Designing a minibinder against a Picosynechococcus fimbrial protein

The surface this binder covers is a stretch of neighbouring strands and their flanking loops on a fimbrial protein from an unclassified Picosynechococcus. It mixes small polar and hydrophobic side chains with several acidic ones. The binder is a helical protein of 65 residues. Every structure and binding effect described here is computed rather than measured.

Target sequence: MRSHNFFNSKSAKLIIGGTIFVSAITAANFTMLSAYADPTDANDVASFSGTVDAQCAIKTSAGFDATAVDYTPDNVTVLENTGLSASDQIDFDCNSETVNISLTNITATSPTSTNTGADTLESSVSHTFTQSINGAGATAFSDGSGNNLTGEITDANGDISLVIASAWSTTADELVAGAYSASVTVDITAQ

Starting binder: SAQEAFEASIMGLTPAEVHLSIYLQVRAQMAEQGIEETKESRKRLKKEANKRFAAFMKKRKKALQ

The predicted pose of the binder on its target:
């Protein structure tokens, strides 16, 4: 504690002497005026508020191709070709720092045979999806794995891009003849 | 060279990863040349990526023999 003085001294004087109290002056009468050392006769506060919904949209003309992207073979010699690959890109414009990208309805269809004794070519075939968000390294996905992705908005334009690749491969000497196709549904949600 | 380093970095990847990585490389090179992303330039991008993929996979097959 200190108060040595304060009143000291001055306090004294306070005034302070004295009892001044005067203070009285009632200073007491002024307690209601205290908080406002404002040079204007009155003041008030104007408050404003609102919210912006989080949203993403596909950028104009930046969706996936309307028709299936053609596969490119690993080898132009058909009887030596062990793979097919293709990529497509979709761009979004978002107003949130992060997004969730959900990859659903995954399908991959290849030729099949009902002849179990001779279907080694068909049974050797496999499919893989791979994705990249904003140029990050490629990551494989399938049903139940890697299907919910977090993307980060990295520039002032709120842009995010997703590239998806589809590939077929075989452990046999060549891919079995027939039609190959794959699809995935992409949903994006601003978070 | 930068191209040799890139190709080394994808040598052990799956075909899907290779194709996607080449797609991204071509996209970055087109951006460096000031080519705007349009529906038409994206078709060119896919076509060039397919061409480079086929060439790379032929080289990879020989290198792994």
């Amino acid at each position: 504690m200190r108060s040595h003085n304060f009143f000291n001294s001055k306090s004294a004087k306070l005034i302070i002497g004295g009892t001044i109290f005067v203070s009285a002056i009632t200073a007491a009468n002024f307690t209601m005026l205290s908080a406002y050392a404002d040079p204007t006769d009155a003041n008030d506060v104007a408050s404003f508020s609102g919210t912006v919904d989080a949203q993403c949209a596909i950028k104009t003309s930046a969706g996936f191709d309307a028709t299936a992207v053609d596969y490119t073979p690993d080898n132009v010699t058909v009887l030596e070709n062990t793979g097919l690959s293709a990529s497509d890109q979709i761009d979004f414009d978002c107003n949130s720092e992060t997004v969730n990208i959900s990859l659903t309805n995954i399908t991959a269809t290849s030729p099949t045979s009902t002849n179990t004794g001779a279907d080694t070519l068909e049974s050797s075939v496999s499919h893989t999806f791979t994705q990249s968000i904003n140029g990050a390294g490629a990551t494989a996905f399938s049903d139940g794995s890697g299907n919910n992705l977090t993307g980060e908005i990295t520039d002032a334009n709120g842009d995010i891009s997703l590239v998806i690749a589809s590939a077929w491969s075989t452990t046999a000497d060549e891919l079995v003849a027939g039609a190959y196709s794959a699809s995935v549904t992409v949903d994006i949600t601003a978070q | 060279s930068a191209q040799e380093a890139f190709e080394a970095s994808i040598m052990g990847l799956t075909p899907a990863e290779v194709h996607l990585s080449i797609y991204l490389q071509v996209r970055a090179q087109m951006a460096e040349q000031g080519i705007e992303e349009t529906k038409e330039s994206r078709k060119r991008l896919k076509k060039e990526a397919n061409k480079r993929f086929a060439a790379f996979m032929k080289k990879r097959k020989k290198a792994l023999q």

Each mutant is made from, and compared with, the best design so far, called the current lead. Swaps always refer to the binder.

1. Problem: Binder residues Ala16, Glu17 and Leu24, all in helix 2, rest on the target's Ala167, Ala138 and Gly135, respectively. Does the A16P, E17K, L24M mutant enhance binding? Solution: No, predicted binding falls sharply, and the starting design stays the lead. The mutant has no reliable docked position. Proline may disturb the helix, or the charge reversal may be unwelcome, but the three swaps cannot be separated.

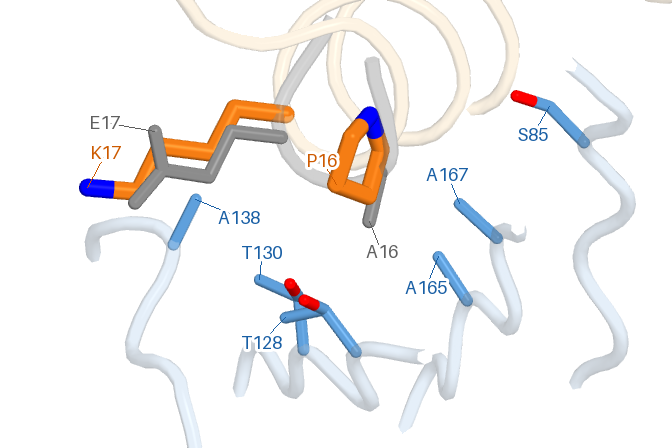
A16P and E17K near the target's Thr130, Ala138 and Ala167, with old side chains in gray, new ones in orange and target residues in blue. Throughout, dashed lines are the polar contacts of just the one model drawn; a bond that most other predictions lack is treated as absent in the text.

2. Problem: The binder's Ala54, in helix 3, only grazes the target's Thr72. Is A54R harmful or helpful to the complex? Solution: Helpful, by a large predicted margin, and this mutant becomes the lead. Arg54 lies against Thr72, and the binder's Phe53 gains contact with the target's Asp74. The longer side chain probably reaches a loop that alanine leaves mostly uncovered.

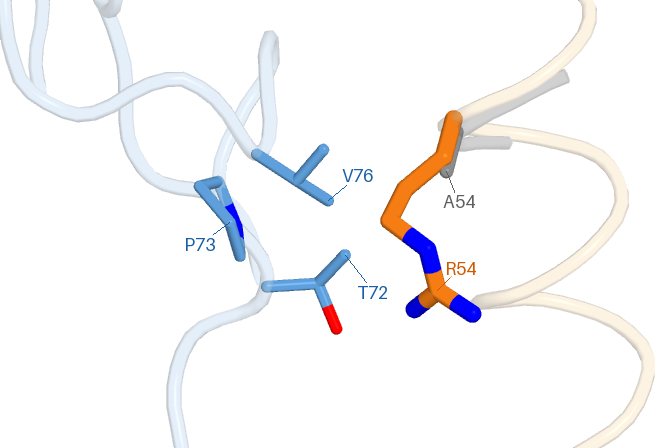
A54R beside the target's Thr72, Pro73 and Val76.

3. Problem: The binder's loop residue Glu37 hydrogen-bonds to the target's Gln89 but sits near the like-charged Asp91. Met57, in helix 3, leans on the target's Asp74. Would you expect E37S with M57F to help the binder engage? Solution: No, the pair is predicted to hinder engagement greatly, and the lead stands. Ser37 loses the hydrogen bond, and Phe57 hardly reaches Asp74. Either loss could contribute.

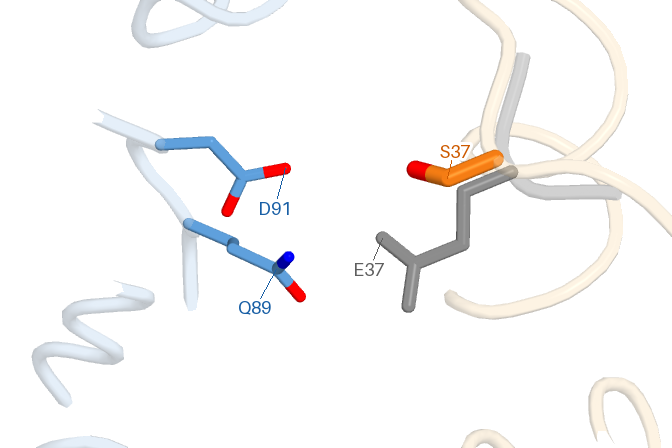
E37S near the target's Gln89 and Asp91.

4. Problem: The binder's Leu24 touches the target's Gly135, Glu37 bonds to Gln89, and Lys46 in helix 3 forms salt bridges with Asp65 and Asp88. Does combining L24M, E37D and K46N strengthen or weaken the complex? Solution: It weakens the modelled complex severely and is dropped. No dependable binding arrangement emerges. Neutral asparagine cannot replace lysine's salt bridges, a plausible cause, though the other swaps may share the blame.

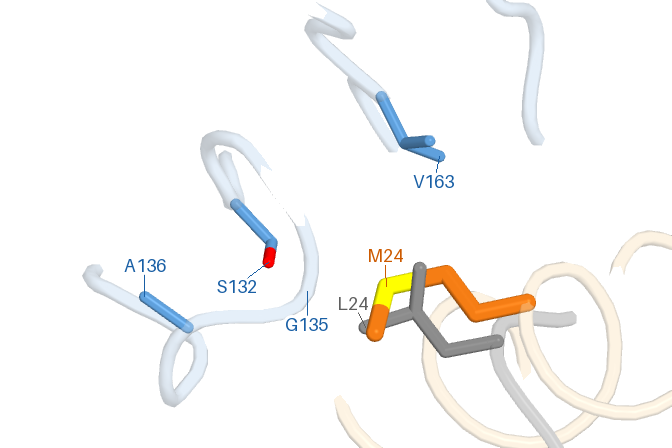
L24M near the target's Ser132, Gly135 and Val163.

5. Problem: The binder's Arg27, in helix 2, hydrogen-bonds to the target's Gln89 and Ser161. Does R27Y enhance binding? Solution: No, it greatly reduces predicted binding, so the lead is unchanged. The mutant cannot be placed on the target with confidence. A rigid, neutral ring probably cannot bridge these polar partners as arginine's flexible chain and multiple hydrogen-bond donors do.

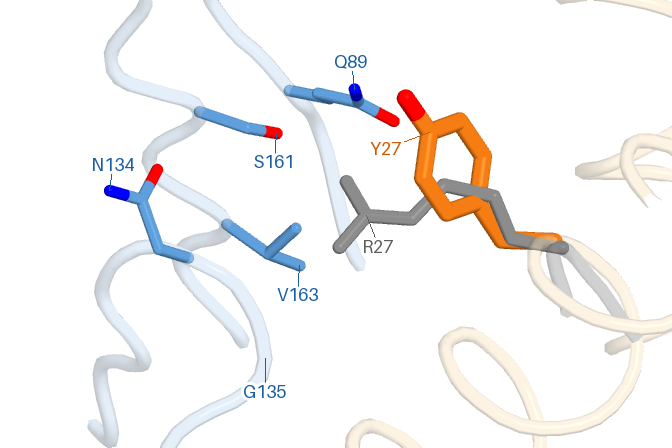
R27Y near the target's Gln89, Gly135 and Ser161.

6. Problem: The binder's Thr14, in the loop before helix 2, just brushes the target's Thr130. Is T14N harmful or helpful? Solution: Helpful in the prediction, and it joins the lead. Asn14 lightly touches both Thr128 and Thr130. Its amide may suit these polar neighbours or cap the helix, but such faint contacts explain little.

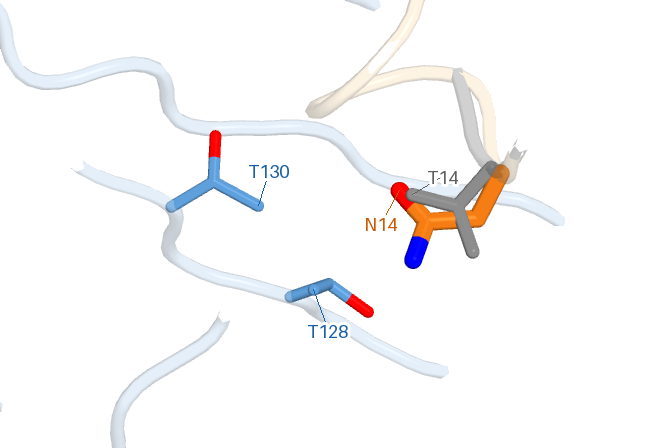
T14N beside the target's Thr128 and Thr130.

7. Problem: In the current lead, Glu37 hydrogen-bonds to the target's Gln89, and Arg54 now hydrogen-bonds to Thr72. Would you expect E37Q with R54M to help engagement? Solution: No, predicted engagement seems unaffected, and the lead is retained. Gln37 makes no lasting target contact. Met54 lies against Thr72 and Val76, while the binder's Asn50 picks up a hydrogen bond to Thr72. Reach may matter more than charge at position 54, although the two swaps could be offsetting each other.

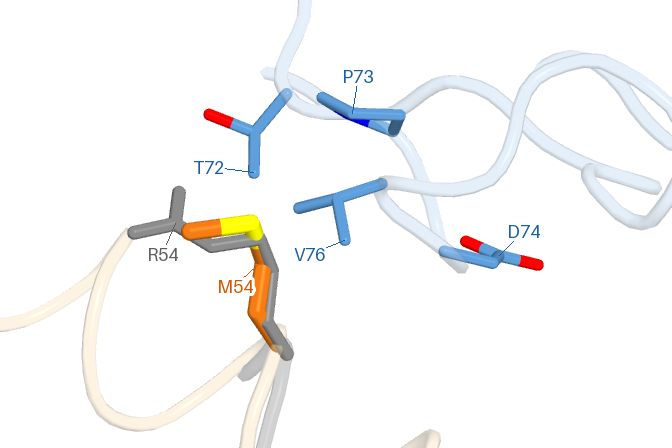
R54M beside the target's Thr72, Asp74 and Val76.

8. Problem: The binder's Arg42, in helix 3, hydrogen-bonds to the target backbone at Ala62 and Gln89 and forms a salt bridge with Asp91. Does R42W strengthen or weaken the complex? Solution: It weakens the predicted complex and is not kept. Trp42 touches the same residues but makes none of those polar bonds. The binder's Lys39 gains a backbone hydrogen bond to the target's Gly63 and a salt bridge with Asp65, apparently too little to compensate.

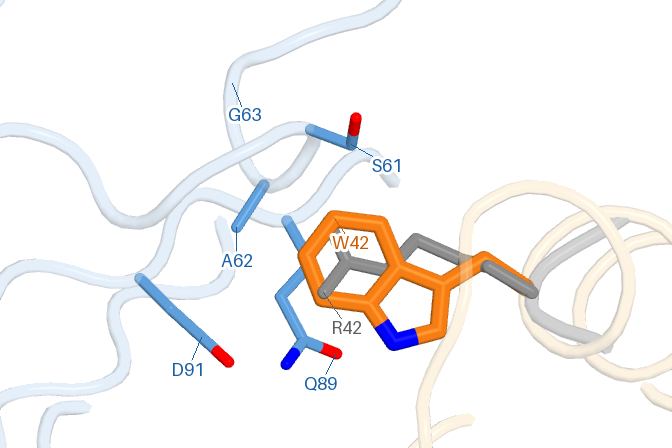
R42W among the target's Ala62, Gln89 and Asp91.

9. Problem: In the binder's helix 2, Pro15 skims the target's Ser85 and Ala167, while Gln29 has no steady partner on the target. Does the P15D, Q29E mutant enhance binding? Solution: Yes, predicted binding improves, and both swaps enter the lead. The contacts offer no clear reason: Asp15 sits near the target's like-charged Asp74, and Glu29 stays off the interface. The binder's Ala16 gains contact with the target's Ala165, but its Lys61 loses a salt bridge with Glu80. Aspartate often suits the start of a helix, so the benefit may lie within the binder.

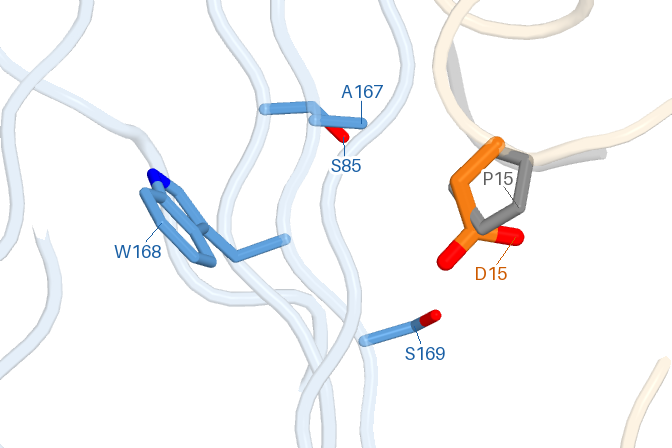
P15D near the target's Ser85, Ala167 and Trp168.

10. Problem: The binder's Ala5 in helix 1, Leu13 in the following loop and Ala28 in helix 2 all lack steady target contacts. Is the combination A5E, L13G, A28K harmful or helpful? Solution: Helpful, as modelled, and all three are carried forward. None of the new residues settles against the target. Around the target's Thr72, the binder's Phe53 regains contact and Arg54 takes over hydrogen bonding from Asn50. An indirect effect on the binder's shape is possible, but no single swap can be credited.

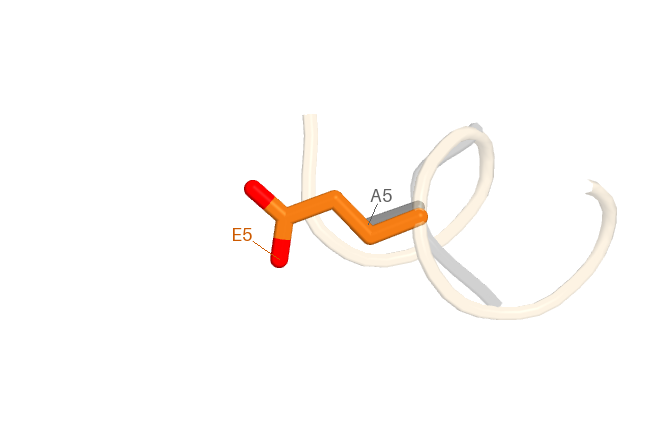
A5E, with no target residue close enough to be drawn.

11. Problem: The binder's His19, in helix 2, lies along the target's Ser85, Ala86 and Ser87 and hydrogen-bonds to Ser87. Would you expect H19Q to help engagement? Solution: No, it is expected to hinder engagement greatly, and histidine stays. Gln19 hydrogen-bonds to Ser85 instead and loses Ser87, while the binder's Ala16 and Phe53 each give up a contact. Where the bond forms seems to matter more than simply having one.

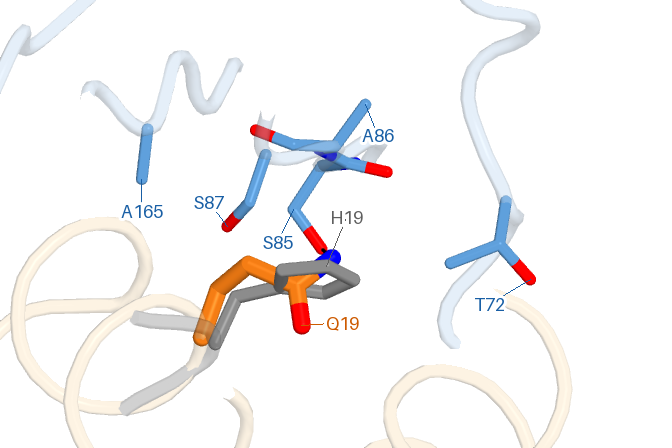
H19Q beside the target's Ser85, Ala86, Ser87 and Ala165.

12. Problem: With His19 still bonded to the target's Ser87 in the current lead, does H19Y strengthen or weaken the complex? Solution: It weakens the computed complex greatly and is set aside. Tyr19 covers the same stretch of strand without the hydrogen bond. The binder's Ala16, Leu20 and Tyr23 each lose a contact, suggesting that the larger ring shifts helix 2. Both replacements for histidine thus forfeit the bond to Ser87.

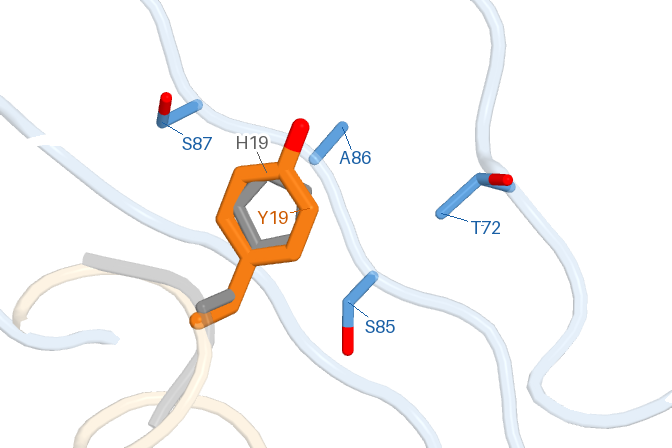
H19Y beside the target's Ser85, Ala86 and Ser87.

13. Problem: The binder's Leu20, in helix 2, nestles among the target's Thr130, Gln131, Ser132, Ala138, Val163, Ile164 and Ala165. Does L20G enhance binding? Solution: No, predicted binding drops steeply, and the lead keeps leucine. Gly20 makes only glancing contact with Ser87 and Ala165. Removing the side chain probably leaves a gap over this partly hydrophobic patch, and glycine may also loosen the helix.

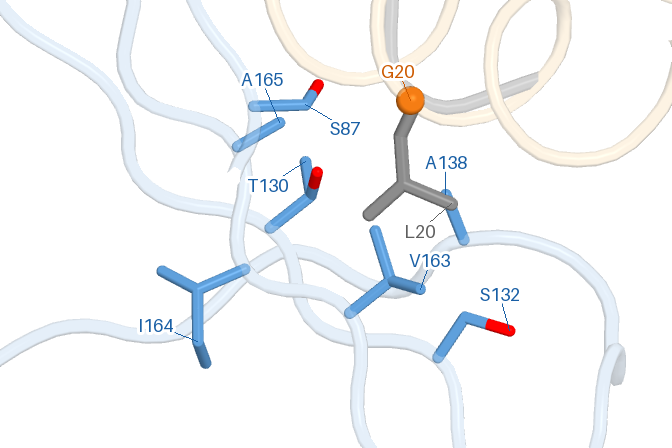
L20G over the target's Thr130, Ser132, Val163 and Ala165.

14. Problem: Leu20 in the current lead spans the target strands that carry Thr130 and Val163. Is L20F harmful or helpful? Solution: Harmful, with a large predicted loss, so it is discarded. No trustworthy docked structure results. Phenylalanine is hydrophobic too, but its ring may be too bulky or rigid here. Together with the glycine result, this suggests a site selective for size and shape.

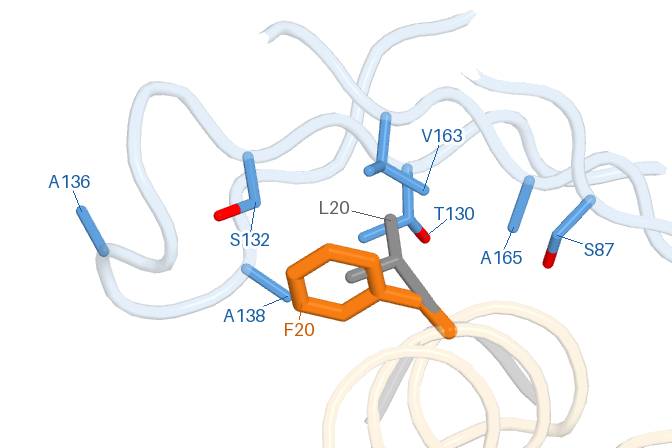
L20F near the target's Thr130, Ser132, Ala138 and Val163.

15. Problem: The binder's Arg42 links the target's Asp91 with the backbone at Ala62 and Gln89. Would you expect R42I to help engagement? Solution: No, it should hinder engagement according to the prediction, and the lead stands. Ile42 touches only Ala62. The binder's Arg27 gains a salt bridge with Asp91 but loses its hydrogen bond to Gln89. As with tryptophan, the likely cost is the loss of Arg42's polar bonds.

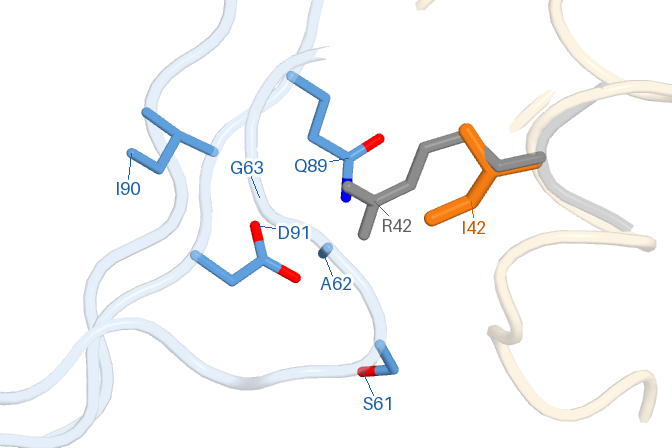
R42I near the target's Ala62, Gln89 and Asp91.

The best design overall is mutant 10, which carries A5E, L13G, T14N, P15D, A28K, Q29E and A54R. It is predicted to bind far better than the starting design, with a confidently modelled interface.

Final binder: SAQEEFEASIMGGNDAEVHLSIYLQVRKEMAEQGIEETKESRKRLKKEANKRFRAFMKKRKKALQ

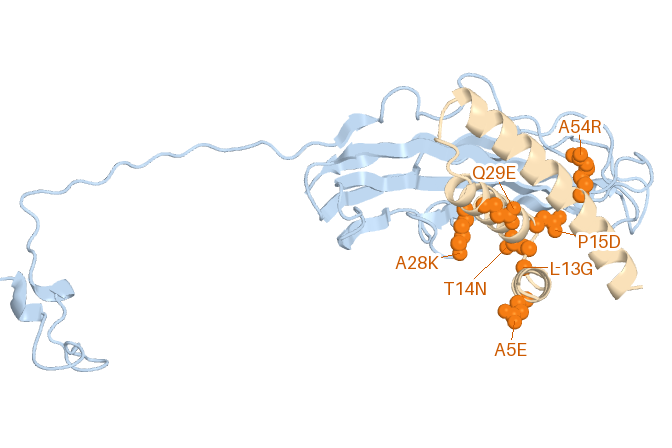
The whole final complex, with the target in pale blue, the binder in pale orange and the side chains that differ from the start as orange spheres.

On helix 2, the predictions favor a medium-sized aliphatic side chain, Leu20, over the target's Thr130 and Val163, with His19 bonded to Ser87 and Arg27 reaching Gln89 and Ser161. The binder's Tyr23 also bonds to Gln89 but is never varied. On helix 3, they favor Arg42 facing the target's Asp91 and nearby backbone, and a long side chain at position 54 against Thr72. The binder's Lys46 complements Asp65 and Asp88, though its value is not tested alone. Asparagine is preferred to threonine at position 14, and grouped swaps with little or no target contact can also help.

The predictions argue against glycine or phenylalanine at position 20, glutamine or tyrosine at 19, and aromatic or aliphatic replacements like those tried for the arginines at 27 and 42. This target appears to want a closely fitted hydrophobic contact flanked by precisely placed hydrogen bonds, with positive charge facing Asp65, Asp88 and Asp91.